# Side-chain swaps in a nanobody against a predicted Neisseriaceae ester cyclase

Target, a predicted ester cyclase or one domain of it: MTLTPNQQNVVDFYDMVFNQHKAAEAAEQYLADDYIQHNPTLADGKDGFVASVSPILAAVPTLRAEIKRVIAQDDLVVLHVHMKMHEADIGKAIVDIFRVNADGKLSEHWDVIQDIPEQAANGNGMF

Starting nanobody (VHH): QVQLQESGGGLVQAGGSLRLSCAASGNTDNINFTGWYRQAPGKEREFVAAIQGVGMTFLADSVKGRFTISRDNAKNTVYLQMNSLKPEDTAVYYCASGNLEYWGQGTQVTVSS

In silico complex, binder last:
């Protein structure tokens, strides 16, 4: 399925940050100047995003994120993500929600993050 | 400008436990990330664990299931609880923060057979 422009912008931003480890460049290119962060572990604003995420990428240079699903409604784009510190990592399951403004810039972000457990009540995996 | 001080290292038998502390002082208002690294003689420094804020954690494969990391914001202190220690965990352990700009002096952990 072809992504909408908003979906493509969010996917490209996410890839640039978590797969290319170019957080500052991604923030400059894709985040709105009035970017609002709702994840309580990350500092607010465009500069806050870069300052919060860059240390993670430096600490874990093999960190990668695989986008499993892209969903959109109105001006919101939702990513369902498998984030791994390296190829063999069981990783984290993440849902990221981004608002995209009229200029196509990402202006607001929420997420939920779950460490993937080794034991599960069912055999279906998290994706 | 942040100062980091590790403590809690020492000598322990294989299978034992230690808790390391990383106390931060100075201008800590913007310190949100703390990582633990270790370096054994003749080896490169390697990532062990990290915590972002009070709950988002990362653990190296070699320590998953044995180590946990936590943060007490009231004390500006991050803890590394090390259980089921093995001789290969022997190293100097360092904490780091501030886009890896700030580092402690290190604390020795020695695990004997």
């Amino acid at each position: 399925m072809t992504l909408t422009p908003n979906q493509q912008n969010v996917v490209d931003f996410y890839d640039m940050v978590f797969n290319q480890h170019k957080a500052a460049e991604a923030a400059e290119q894709y985040l709105a100047d009035d970017y609002i962060q709702h994840n309580p572990t990350l500092a607010d604003g465009k500069d806050g995003f870069v300052a919060s995420v860059s240390p993670i990428l430096a600490a874990v240079p093999t960190l990668r994120a695989e986008i499993k699903r892209v969903i959109a409604q109105d001006d919101l784009v939702v990513l369902h993500v498998h984030m791994k510190m390296h190829e063999a990592d069981i990783g984290k399951a993440i849902v990221d929600i981004f608002r995209v403004n009229a200029d196509g810039k990402l202006s607001e972000h929420w997420d939920v993050i779950q460490d993937i457990p080794e034991q599960a009540a069912n055999g279906n995996g998290m994706f | 400008q942040v100062q980091l001080q590790e403590s809690g290292g020492g000598l322990v038998q294989a299978g034992g436990s230690l808790r390391l502390s990383c106390a931060a002082s100075g201008n800590t208002d913007n310190i949100n990330f703390t990582g633990w690294y270790r370096q054994a003689p003749g080896k490169e420094r390697e990532f062990v664990a990290a915590i972002q804020g009070v709950g988002m954690t990362f653990l190296a494969d070699s320590v998953k299931g044995r180590f946990t990391i936590s943060r007490d914001n009231a004390k500006n202190t991050v803890y590394l609880q090390m259980n089921s220690l093995k001789p290969e965990d022997t190293a100097v352990y360092y904490c780091a923060s501030g886009n890896l700009e700030y580092w402690g002096q290190g604390t020795q952990v020695t695990v004997s057979s």

The target site comprises helix residues S52, S54, P55, I56, A58 and A59, strand residues K92 and I113, and loop residues N39, T41, L42, A43, V60, L63, M85, H86 and D89. Numbering is sequential along each chain, with no antibody scheme applied. Binding was never measured, and all structures and outcomes here are computational predictions.

The starting binder meets the helix with F33 (CDR1), Q52 and F58 (CDR2), N99 and L100 (CDR3), and framework Y37 and F47. Its N32 and M56 reach target T41, while its D61 and K64 face target H86 and D89. Each design alters the binder and is compared with the incumbent, the best design up to that point.

Design 1. When N99W is modeled, the complex with the target is destabilized. In CDR3, N99 rests against target S54 and P55. Tryptophan keeps these contacts and extends to target V50, so the contacts alone do not explain the decline. The starting design remains the incumbent.

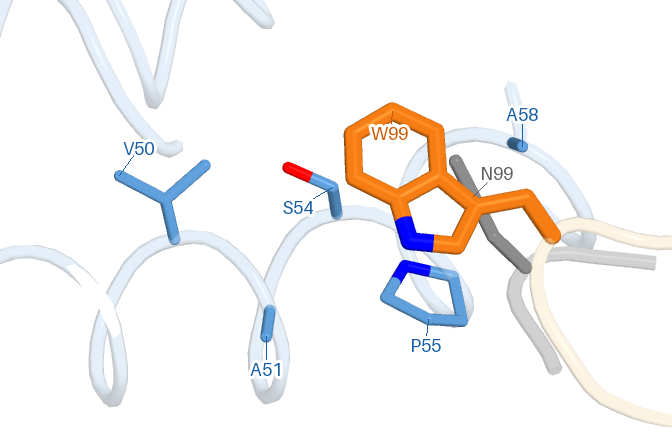
N99W near target V50, S54 and P55, with the old side chain gray, the new one orange and target residues blue. Throughout, dashed lines are the polar contacts of just the one model drawn; the text goes by what most predictions agree on, which may be fewer bonds.

Design 2. G53I with L59G appears severely detrimental to predicted binding. In CDR2, G53 only grazes target T41, and L59 only grazes target M85. The variant yields no reliable pose and is dropped. Replacing one glycine and introducing another could disturb the shape of CDR2, but the effects cannot be separated.

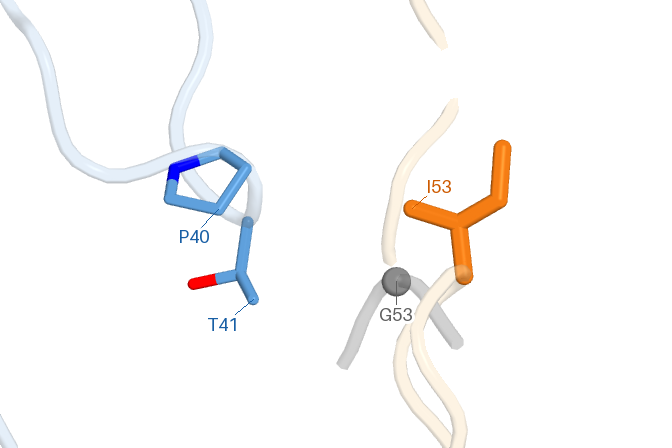
G53I beside target P40 and T41.

Design 3. Computed for Q52L with L59Y: weaker binding to the target. Q52 hydrogen-bonds to the backbone of target T41 and S52 and packs against T41 and I56. Leucine cannot form such bonds and instead lies against target L42, S52 and I56. Tyrosine at 59, like the leucine before it, scarcely reaches target M85. Either swap could be responsible, and neither is kept.

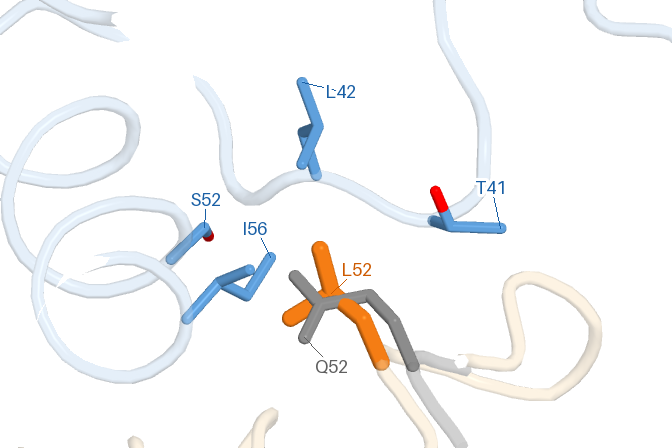
Q52L among target T41, L42, S52 and I56.

Design 4. M56Y renders the binder less potent at binding the target, as predicted. Both residues pack against target T41 and I113, but with tyrosine present, binder Q52 loses its packing on T41. A flexible methionine may fit this spot better than a rigid ring, and M56 is retained.

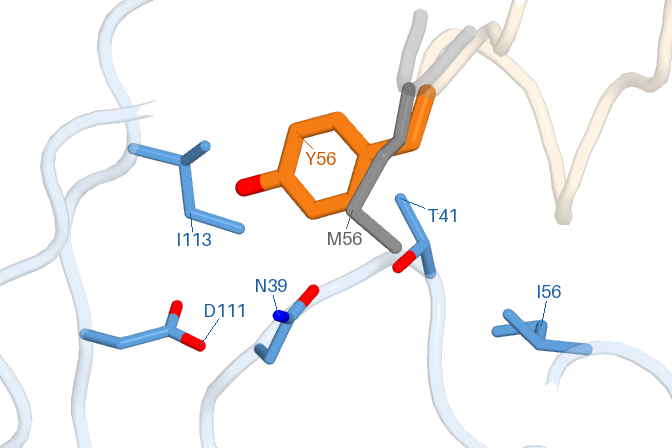
M56Y near target N39, T41 and I113.

Design 5. When G53D and F58G are modeled together, the complex is greatly destabilized. No dependable pose emerges. F58 normally lies against target I56, M85 and K92, and glycine has no side chain to cover that largely nonpolar patch. Aspartate also puts a charge where G53 skims target T41. Both are plausible costs, and the pair is discarded.

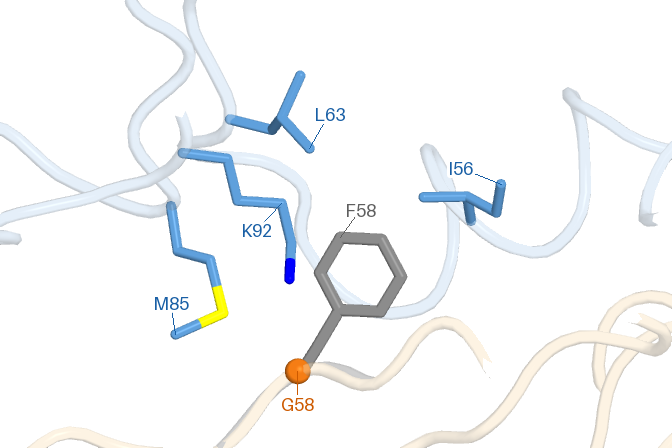
F58G, with the variant laid onto the earlier design's pose, near target I56, M85 and K92.

Design 6. L100H appears beneficial to predicted binding. This CDR3 position moves its contact from target A58 to P55, while binder F33 loses its packing on target A59 and binder Q52 its packing on target T41. The flat imidazole may sit well against the proline ring, a common pairing for aromatic side chains. The L100H design becomes the incumbent.

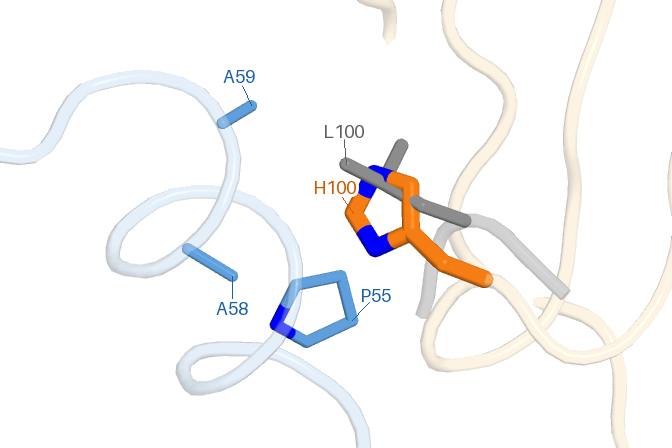
L100H beside target P55, A58 and A59.

Design 7. Computed for Q52L with L59I: tighter binding to the target. In the incumbent, Q52 packs against target L42 and hydrogen-bonds to the backbone of target S52. Leucine trades these for a nonpolar contact with target I56. Position 59 still makes only marginal contact with target M85. Design 3 also carried Q52L, but with tyrosine at 59 and without H100, so the different result may reflect either context. Neither swap can be credited alone, and both join L100H in the new incumbent.

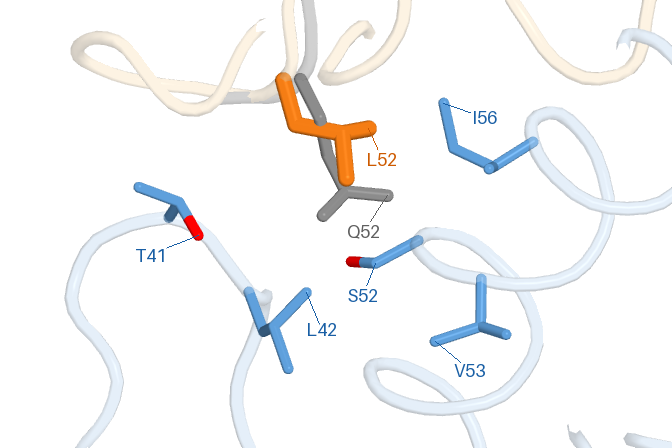
Q52L near target T41, L42, S52 and I56.

Design 8. N32L with F33V renders the binder far less potent at binding the target in the model. N32 hydrogen-bonds to target S52 and to the backbone of target T41, whereas leucine merely packs against target A51 and S52. Valine keeps the contacts of F33 with target P55 and I56, using a smaller side chain. Binder F47, M56 and H100 also lose their packing on target M85, T41 and P55, respectively. The CDR1 swaps together seem to loosen the wider interface and are not adopted.

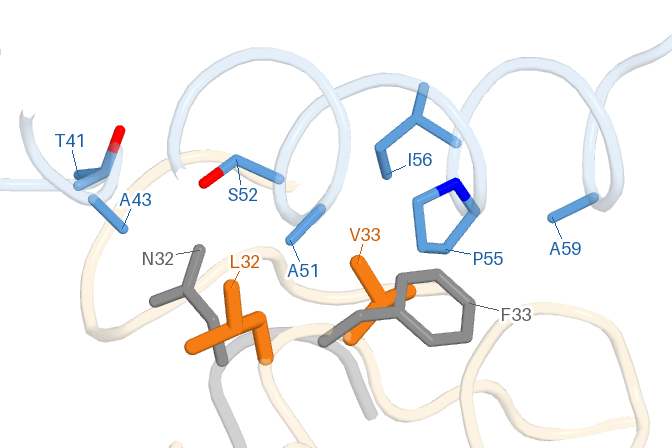
N32L and F33V near target T41, S52, P55 and I56.

Design 9. When A50G is modeled, the complex is strongly destabilized. The methyl group of A50, in CDR2, just brushes target I56, and glycine makes no persistent contact. Binder H100 shifts from target P55 to A58, and binder L52 picks up target L42. The methyl may fill a small space or steady the backbone, so that removing it unsettles other side chains. A50 stays.

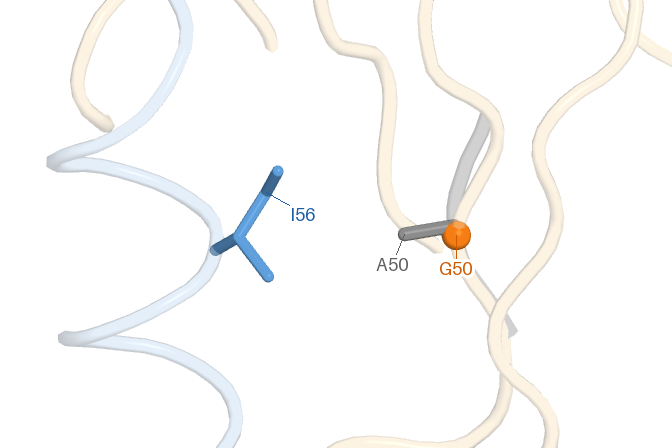
A50G beside target I56.

Design 10. L52N appears highly detrimental to predicted binding. L52 packs against target I56, and with asparagine no trustworthy pose is found. Asparagine is similar in size but polar, and it may be too short to reproduce the hydrogen bonding of the original glutamine. It would then offer the advantages of neither residue. L52 stays.

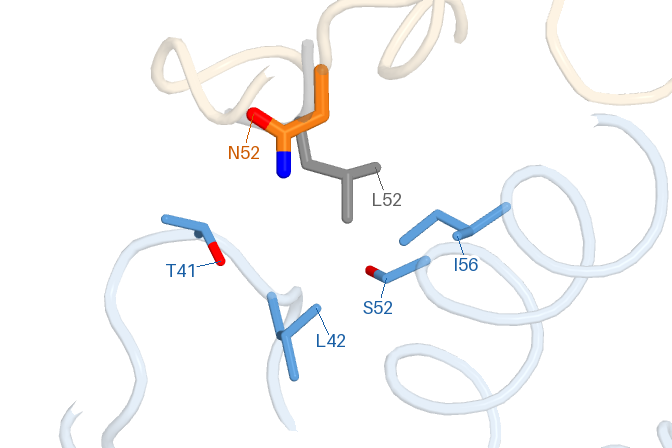
L52N among target T41, L42, S52 and I56.

Design 11. Computed for M56H with N99E: weaker binding to the target. Histidine keeps the contacts of methionine with target T41 and I113, while position 99 leaves target P55 for A51. Binder F47 loses target M85, and binder D61 is no longer close to the like-charged target D89. Any relief of that repulsion seems insufficient to offset the other changes. The pair is rejected, with the share of each swap unknown.

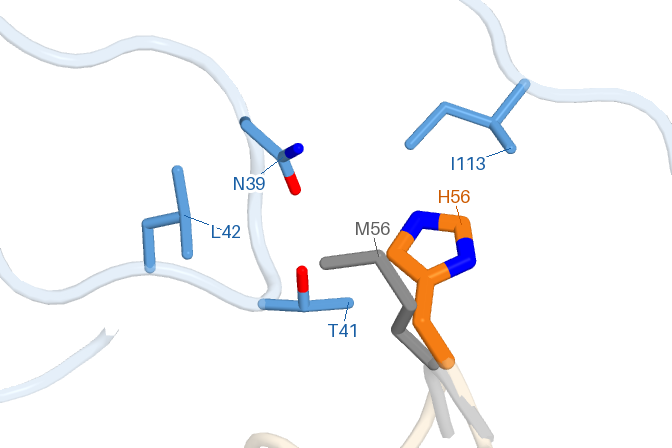
M56H near target N39, T41, L42 and I113.

Design 12. G98V is predicted to render the binder much less potent at binding the target. G98, in CDR3, lies at the edge of contact with target P55, and valine packs against it. The added contact does not explain the loss. The loop may need a backbone conformation or a close approach that a branched side chain prevents. G98 is retained.

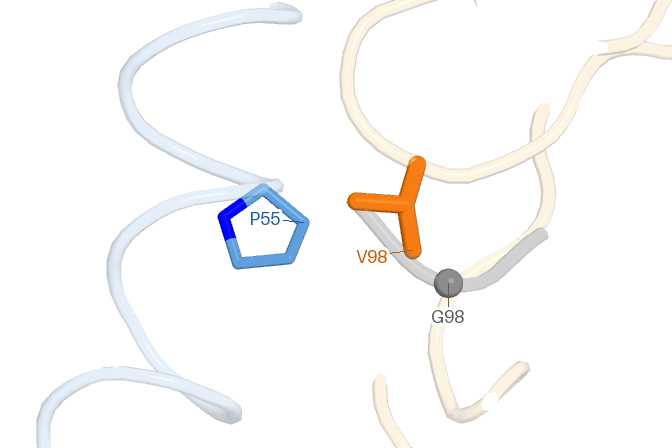
G98V beside target P55.

Design 13. When N99Y is modeled, the stability of the complex is essentially unaffected. Tyrosine gives up the contact of N99 with target P55, packs against target V50, A51 and S54, and hydrogen-bonds to the A51 backbone. As with tryptophan in design 1, reaching farther along the target brings no net gain. The incumbent stands.

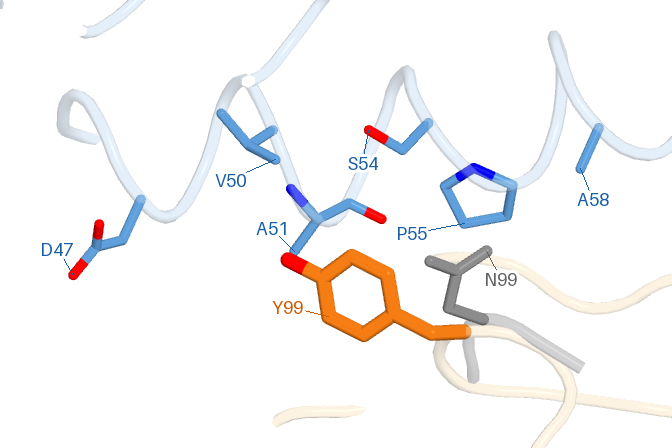
N99Y near target V50, A51, S54 and P55.

Design 14. F58I appears very detrimental to predicted binding. Isoleucine still touches target I56 and M85 but loses K92, and the backbone hydrogen bond from binder T57 to target K92 disappears. Binder F47 also loses target M85, and binder M56 loses target I113. Hydrophobicity alone seems insufficient here, as the length and flat face of the ring probably hold this side of the interface together. F58 stays.

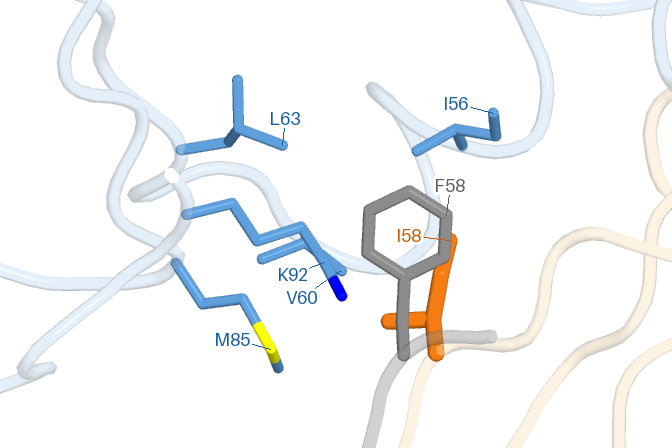
F58I among target I56, V60, M85 and K92.

Design 15. Computed for A50F with G53S: much weaker binding to the target. A50 and G53 lightly touch target I56 and T41, respectively, and the variant cannot be placed with confidence. Phenylalanine may overfill the space by I56, or serine may disturb CDR2. Neither is carried forward.

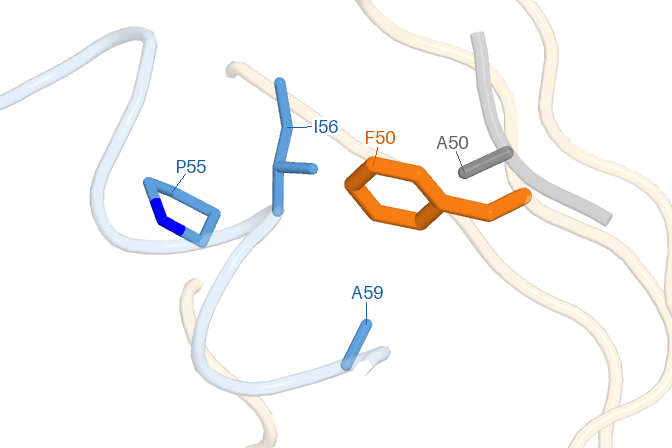
A50F near target P55, I56 and A59.

Design 16. F33P with G98A renders the binder far less potent in predicted binding. Proline holds no lasting contact where F33 packed against target P55 and I56, and alanine at 98 only skims target A51 and P55. The pose shifts, with binder N32 losing its hydrogen bonds and binder F47 losing target M85. New contacts from binder L52, M56 and F58 to target L42, K92 and V60, respectively, do not compensate. Losing the ring is a plausible cause, but design 12 also makes the swap at 98 suspect. The incumbent is unchanged.

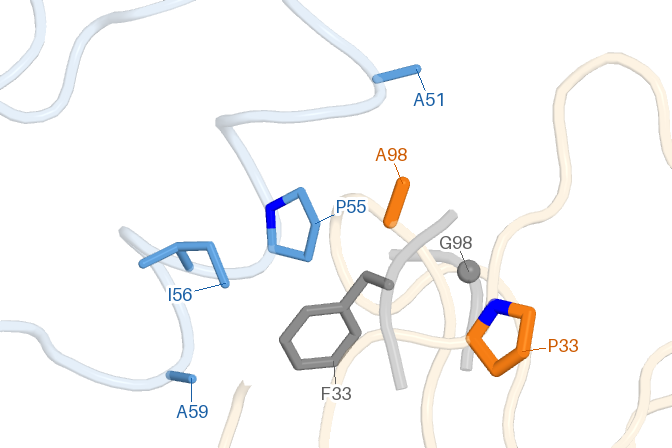
F33P and G98A near target A51, P55, I56 and A59.

Design 17. When A50L is modeled, the complex is about as stable as before. Leucine packs against target I56, which alanine only brushes. Binder L52 gains target T41 and binder F58 gains target L63, but binder F47 loses target M85 and binder M56 loses target I113. The site seems to accept a larger aliphatic group by rearranging, with gains and losses canceling. A50 is kept.

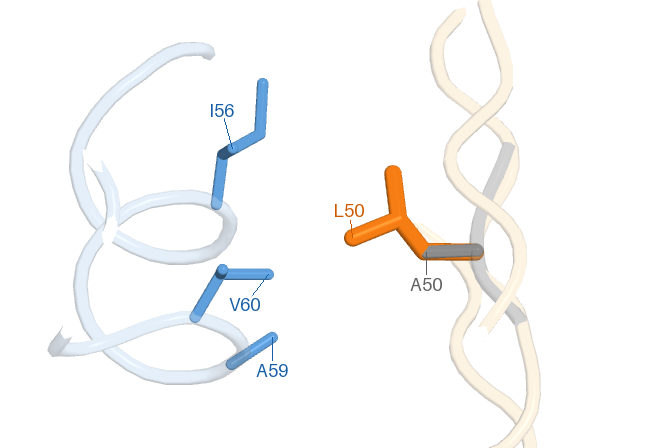
A50L near target I56, A59 and V60.

Design 18. N32L with N99A appears strongly detrimental to predicted binding. Leucine packs against target A43 in place of the hydrogen bonds from N32 to target T41 and S52. Alanine at 99 hardly reaches target P55, and binder L52 moves from target I56 to L42. The shared decline with design 8 points toward N32L, although that swap is never tested alone. The pair is discarded.

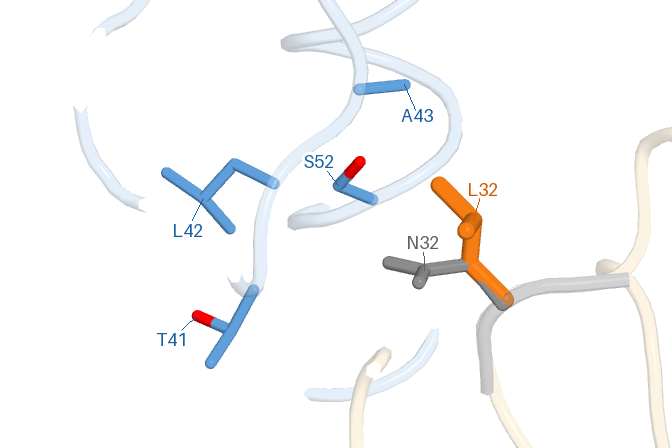
N32L near target T41, L42, A43 and S52.

The best design overall is design 7, which carries Q52L, L59I and L100H. It has a confidently modeled interface and is predicted to bind far better than the starting nanobody.

Final sequence: QVQLQESGGGLVQAGGSLRLSCAASGNTDNINFTGWYRQAPGKEREFVAAILGVGMTFIADSVKGRFTISRDNAKNTVYLQMNSLKPEDTAVYYCASGNHEYWGQGTQVTVSS

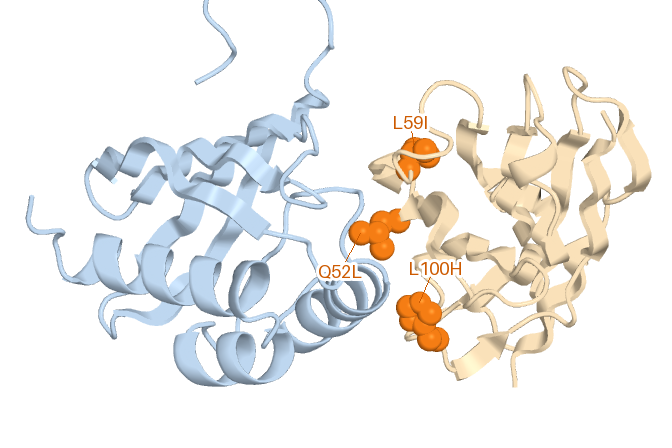
The whole final complex, with the target pale blue, the binder pale orange and the side chains that differ from the start as orange spheres.

The predictions favor a binder that covers target P55, I56 and the neighboring nonpolar surface with well-fitted side chains. Binder F58 spans target I56, M85 and K92, and appears to need its aromatic ring. Binder F33 covers target P55 and I56, and binder F47 covers target A59, V60 and M85. Histidine is preferred to leucine at binder position 100, against target P55. Leucine at binder position 52, paired with I59, suits target I56, and flexible M56 on the binder suits target T41 and I113.

Polar contacts surround this patch. Binder N32 hydrogen-bonds to target T41 and S52, the binder T57 backbone to target K92, and binder D61 to target H86, while binder K64 forms a salt bridge with target D89. Of these, only N32 is swapped, and the paired results favor keeping its amide.

The predictions also favor glycine at binder position 98 and alanine or leucine at 50, and they argue against A50G, L52N, M56Y, F58I and G98V. Binder G53 is prudently left alone, since every design that replaces it loses a reliable pose, though always alongside another swap. Large aromatics at binder position 99 add contacts without improving predicted binding.